An arginine on a β-strand marks this site on the UbiC transcription regulator-associated domain-containing protein from Streptomyces. A 94-residue minibinder meets that arginine with its first helix and pairs its last strand with a strand of the target.

Target sequence: MTVPQASGTWSSRLLEFTTIPAGARVGRKLRLSPAAEIVYVARLRLVDGAPTAIEHLHIRADLVPTLSAQGLEAGDLYEHLREQHGVHVQSAVQAIEPTVVTRAEAELLDVPELSPALLFERLTSDTTGQPVEYIASSTRGDIQSAP

Starting binder: DDVRRIIIAIIAQIFRDMEEMFDLEVVFLEEDDDGTFTVTIDGQEVEFDLRIVEVDGKVIVTIDLSPGDLTIRVEFVFPPDGRPVTVTVVFSRR

Folding the sequences together gives this model.
Amino acid sequence: MTVPQASGTWSSRLLEFTTIPAGARVGRKLRLSPAAEIVYVARLRLVDGAPTAIEHLHIRADLVPTLSAQGLEAGDLYEHLREQHGVHVQSAVQAIEPTVVTRAEAELLDVPELSPALLFERLTSDTTGQPVEYIASSTRGDIQSAP
Amino acid sequence: DDVRRIIIAIIAQIFRDMEEMFDLEVVFLEEDDDGTFTVTIDGQEVEFDLRIVEVDGKVIVTIDLSPGDLTIRVEFVFPPDGRPVTVTVVFSRR
């Protein structure tokens, strides 16, 4: 029904911060071998304390050797890339499509299993054309026409 | 009107994402009386319209603007059966 807006107070809760192999799917997105490492970040986004979205960030590990959970909480990822590593985003492709939440997502978002959600996907590339980051986000609710 | 309000809300979110990714200052202004939208990007004012086409019962809304060295293309696809809209966005900076 409603896409999250700038209205209200946004906050985040870090759920996971770890370095893992990209795997087949993320590797294809980032043009990496499945064995190449990425930093995986999962976080819950809240508006006025209400869980609104779960974000899954996948960042090439070689681009962010100094990234920490505290560093990410203190600043924006794109700012960190620019300031600490000289990496500048040149392009991004984003898609939004309907989905349903998984059981784990339903619990985090405080909604029933298989509730409708919107999947936001974004792939960013740097000034050399290399992929930098792939984000998949499940946002509660959906976009619909008014009756 | 409610569809238009949803489109405006998503556009505003897209510009906020662009602001963060490209380190820009973006101010999105409301639609004026003739259906034209205005956005200011790092002080440069840009106008754009929604292009609306109906194909096979789908409604396709397209936004395409190229302020300065940026290119932004947004496509909304509204299915005929009332399912949620699908949106594709491409940003780039030369």

Every structure and binding effect here is a computed estimate that only experiment could confirm. Each binder mutant is compared with the baseline, the best design so far.

## Aspartate at 22

The binder's F22, in the first helix, rests against target V89 and Q90. What does F22D do? Predicted affinity is lower. D22 only grazes target R82, the pose shifts, and binder M21 leaves target A92. A short, charged side chain probably cannot replace the ring's packing.

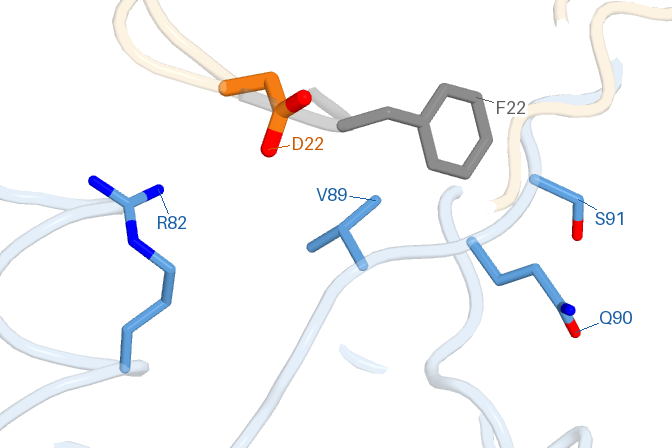
F22D near target R82, V89, Q90 and S91, with the old side chain gray, the new one orange and target residues blue. Throughout, dashed lines are the polar contacts of just the one model drawn; only those that persist from model to model count as bonds in the text.

## Proline at 22

Can F22P take over the ring's contact with target V89 and Q90? This mutant is far inferior by the score, and no reliable pose emerges. Proline lacks a backbone amide hydrogen and may distort the helix.

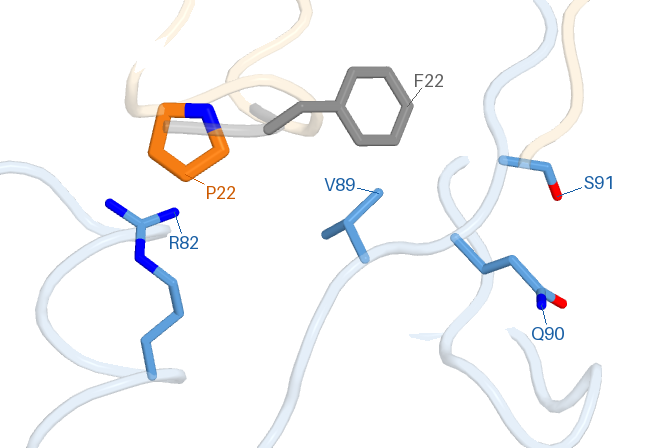
F22P laid onto the earlier pose, with target R82, V89, Q90 and S91.

## Positions 22 and 23

Next to F22, binder D23 forms a salt bridge with target R82. How do F22G and D23S fare together? The mutant is a poorer predicted binder. G22 scarcely reaches R82, S23 has no stable contact, and the pose moves. Lost packing and lost charge pairing could both contribute.

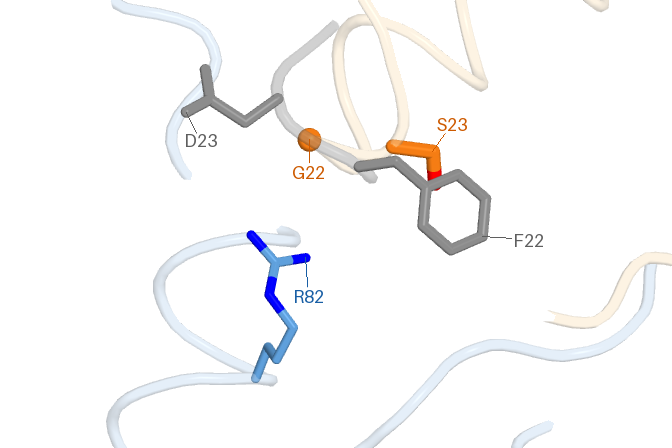
F22G and D23S beside target R82, with the old binder laid onto the new pose.

## Methionine at 91

In the binder's last strand, F91 lies against target A92 and shares a backbone hydrogen bond with it. What follows from F91M? Predicted affinity is higher, and this becomes the baseline. M91 keeps the bond but loses the packing, while binder Q13 gains contact with target F120. Perhaps the flexible side chain lets the helix settle differently.

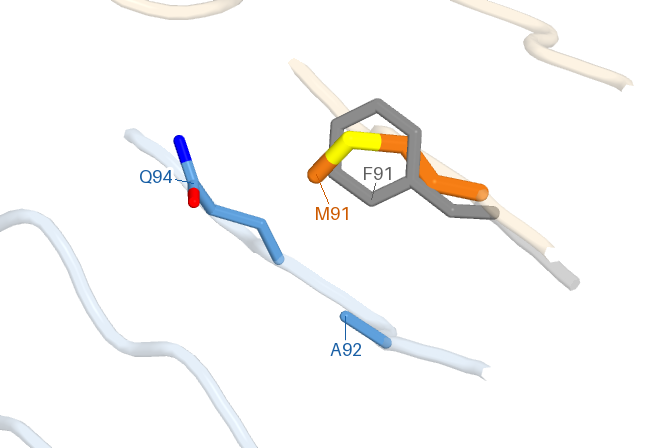
F91M with target A92 and Q94.

## Positions 21 and 28

Binder M21 nestles among target Y78, A92 and R122, while F28, in the binder's first strand, touches target V3. What about M21E with F28W? The mutant is expected to be a weaker binder. E21 gains a salt bridge to R122 but loses A92, W28 merely brushes target A6, and the strand pairing slips. Burying a charge may be costly, though neither mutation is tested alone.

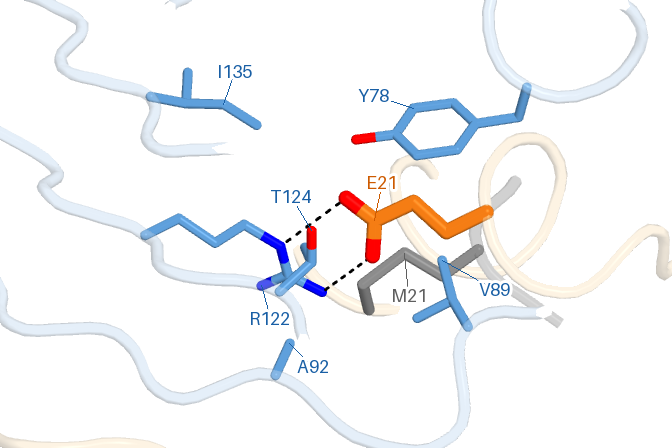
M21E among target Y78, V89, A92 and R122.

## Histidine at 16

The binder's helical R16 leans on target W10. Does R16H matter? Predicted affinity is about the same, so the baseline stays. H16 also lies against W10, suggesting that either flat group can cover the indole ring.

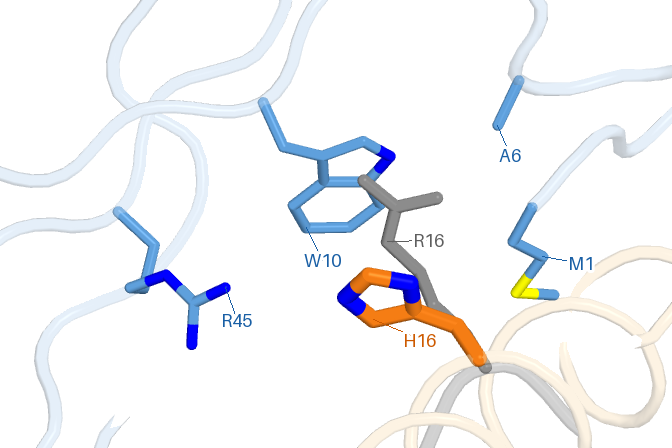
R16H with target M1, A6, W10 and R45.

## Tyrosine at 28

What if F28Y adds a hydroxyl to the ring that touches target V3? The mutant is level by the score and is not kept. Y28 just skims target T2 and V3, and binder Q13 loses target F120. Close packing on V3 appears dispensable.

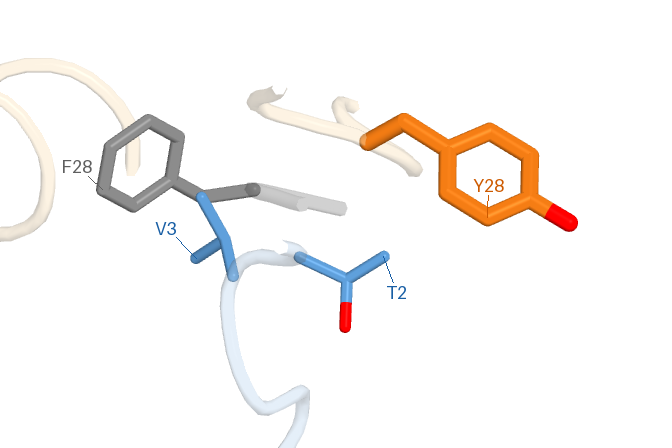
F28Y beside target T2 and V3.

## Positions 30 and 90

The binder's loop residue E30 hydrogen-bonds to the backbone of target M1 and T2, and its strand residue V90 grazes target A92. How does E30L with V90F compare? It is inferior by the score. L30 makes no lasting contact, while F90 presses on target V93. Either the altered loop or the added bulk could be responsible.

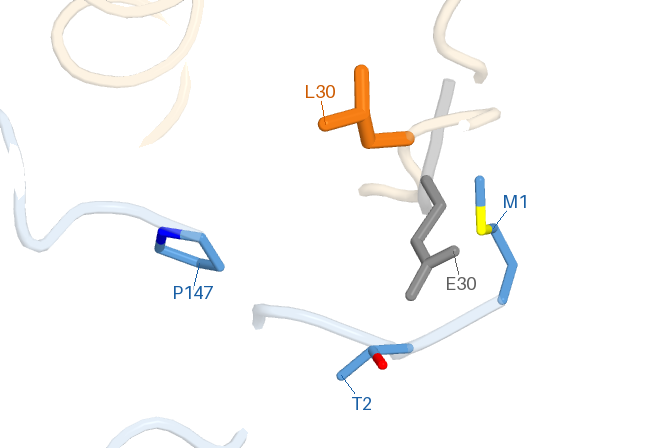
E30L with target M1, T2 and P147.

## Serine at 86

T86, in the binder's last strand, lightly touches target I96 and E97. What happens when T86S removes a methyl group? Predicted binding hardly changes, and the baseline stands. S86 brushes only I96, so the methyl probably contributes little.

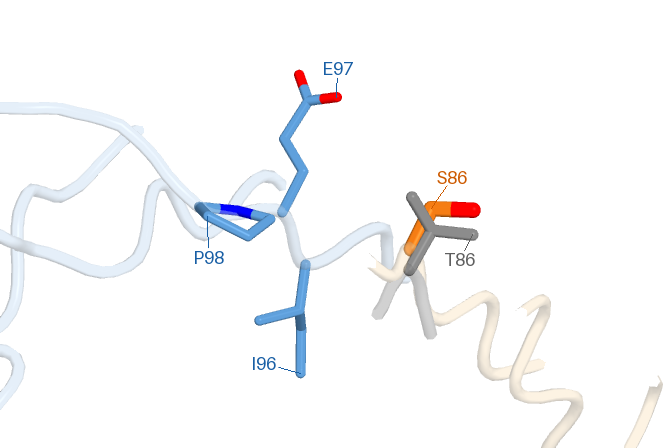
T86S near target I96, E97 and P98.

## Positions 8 and 30

The binder's helical I8 contacts target M1, as does its E30. What comes of I8T with E30A? The mutant is a comparable predicted binder and is set aside. Neither new residue holds on to the target, whose N-terminus thus seems a minor anchor. The earlier E30L and V90F result may therefore reflect the incoming side chains more than the lost hydrogen bonds.

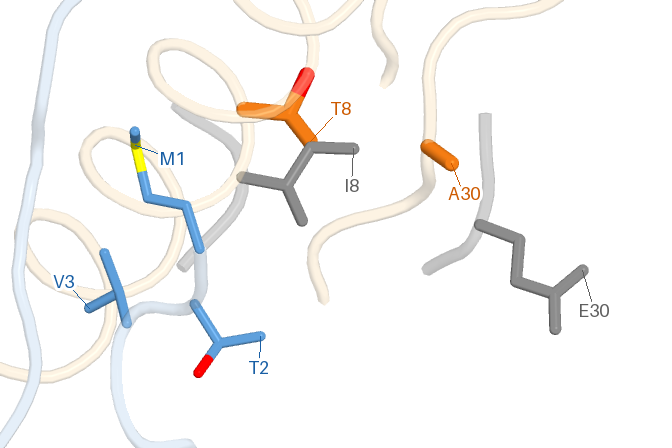
E30A and I8T with target M1, T2 and V3.

## Alanine at 87

Binder V87 pairs its backbone with target I96 and sits against that residue. What is the effect of V87A? The mutant is superior by the score and becomes the baseline, carrying F91M along. A87 keeps both interactions, so the contacts do not explain the gain. A smaller side chain might ease the fit between strands.

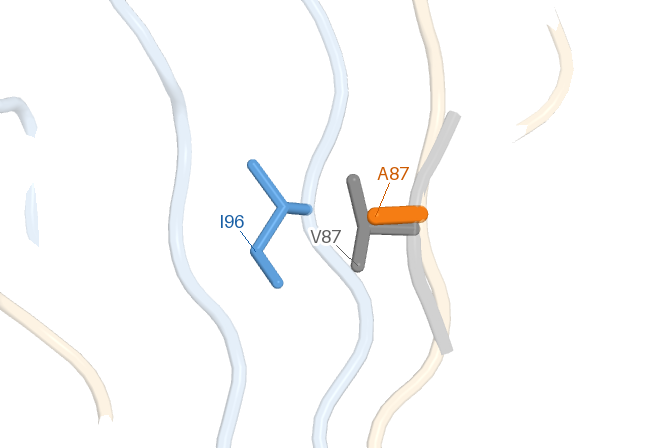
V87A against target I96.

## Glutamine at 20

The binder's helical E20 forms a salt bridge with target R45 but lies near the like charge of target D76. Which way does E20Q tip the balance? Predicted affinity is essentially unchanged, and E20 stays. Q20 retains a backbone hydrogen bond with target R82, and losing attraction and repulsion together plausibly cancels out.

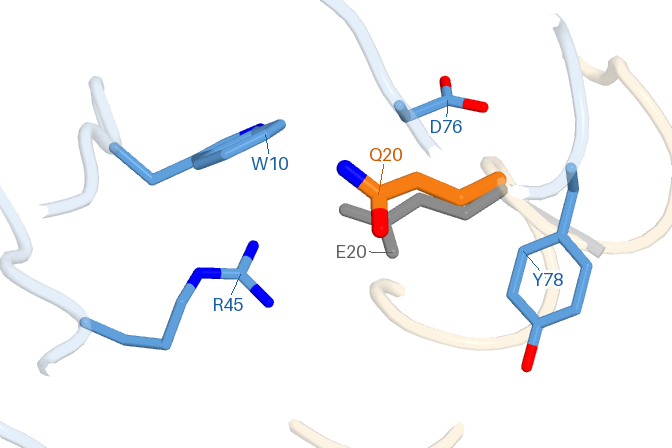
E20Q among target W10, R45, D76 and Y78.

## Histidine at 94

The binder's terminal R94 just reaches target Q90. Does R94H make a difference? The designs are similar by the score, so R94 remains. H94 has no persistent contact, as fits a position at the fringe of the interface.

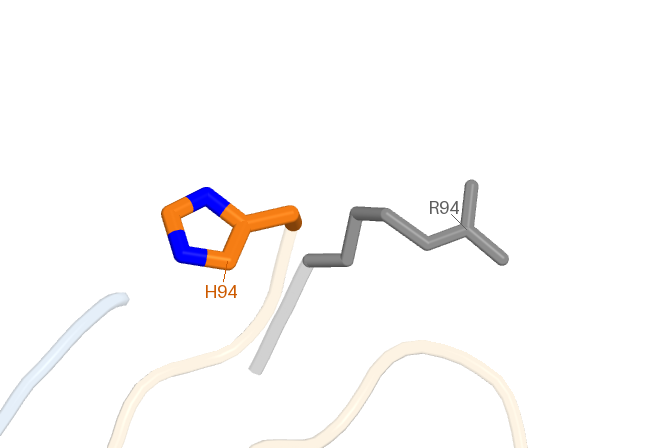
R94H, with no target residue close enough to draw.

## Glutamine at 78

Binder F78, in the sixth strand, has no stable contact with the target. What should we expect of F78Q? Predicted affinity is lower. Q78 makes no steady contact either, but binder D17 loses its packing against target R122. The ring may support the binder's own fold and so position the helix.

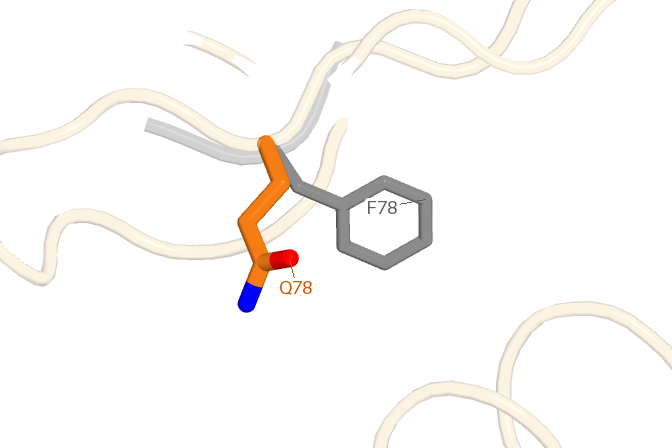
F78Q, with the old binder laid onto the new pose and no target residue near enough to draw.

## Positions 16 and 17

In the current baseline, R16 touches target W10 and hydrogen-bonds to the backbone of target Q5 and A6, while D17 forms a salt bridge with target R122. What do R16H and D17Q do together? The mutant is expected to be a stronger binder, and both mutations join the baseline.

H16 keeps W10 and hydrogen-bonds to target R45. Q17 stays against R122 and hydrogen-bonds to it and to target Q94. Binder M21 gains target V89, although binder I10 and Q13 lose target I96 and F120. The wider polar network may outweigh the salt bridge. R16H alone is neutral on an earlier baseline, which points to D17Q or to the combination.

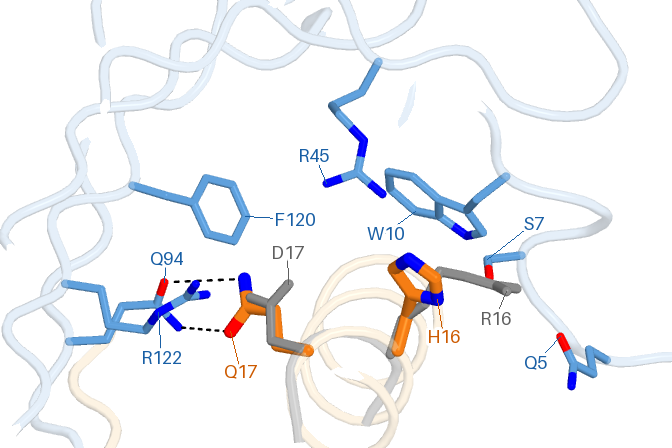
R16H and D17Q with target W10, R45, Q94, F120 and R122.

## Phenylalanine at 9

The binder's helical A9 meets target I143. How does the much larger side chain of A9F fare? Predicted affinity holds steady, and A9 stays. F9 reaches target L118 and T139 instead. Binder I10 and Q13 gain contacts while binder E20 and M21 lose some, so gains along one part of the helix may offset losses along another.

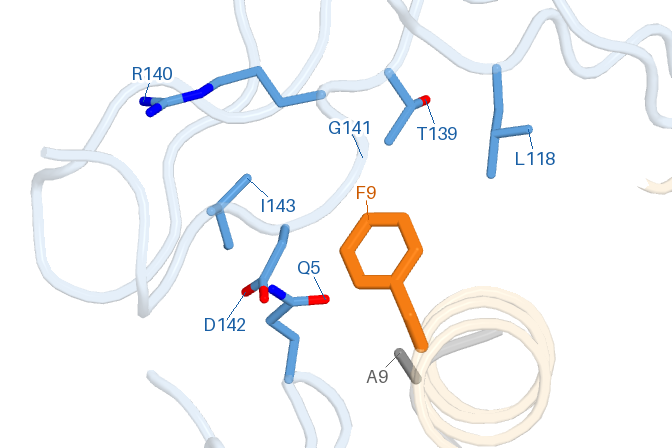
A9F near target L118, T139 and I143.

## Threonine at 12

On the same helix, A12 makes glancing contact with target A6. What does A12T bring? The mutant is neither a better nor a poorer predicted binder, and it is not adopted. T12 settles against target Q5 and A6, but extra contact near the target's N-terminus seems to count for little.

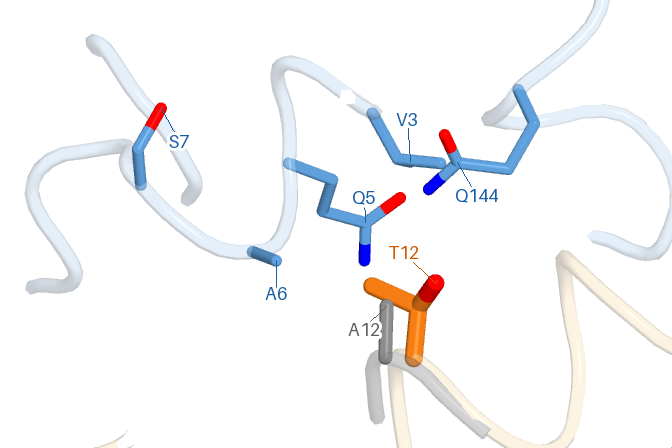
A12T with target V3, Q5, A6, S7 and Q144.

## What the target asks of a binder

The best design carries R16H, D17Q, V87A and F91M. It is a far better predicted binder than the starting design, and its interface is modelled with confidence.

Final binder: DDVRRIIIAIIAQIFHQMEEMFDLEVVFLEEDDDGTFTVTIDGQEVEFDLRIVEVDGKVIVTIDLSPGDLTIRVEFVFPPDGRPVTATVVMSRR

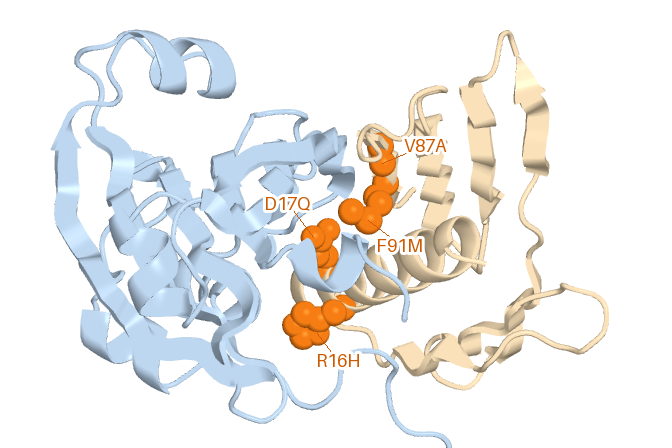
The final complex, with the target pale blue, the binder pale orange and side chains that differ from the start as orange spheres.

The predictions favor a strand whose backbone, at binder positions 87, 89, 91 and 93, pairs with target I96, Q94, A92 and Q90. On that strand they prefer a small alanine to valine at 87, and a flexible methionine to phenylalanine at 91.

On the binder's helix, they favor histidine at 16 together with glutamine at 17, hydrogen-bonding to target R45, Q94 and R122. They also favor keeping hydrophobic M21 and F22 against the target patch around Y78, V89 and A92, acidic D23 beside target R82, and the binder's own F78 away from the interface.

They argue against aspartate and especially proline at binder position 22, and against glutamine at 78. Charge at 21, loss of the acid at 23 and bulk at 90 are suspect too, though each appears only alongside another mutation. Contacts with the target's N-terminal residues seem to offer little predicted gain.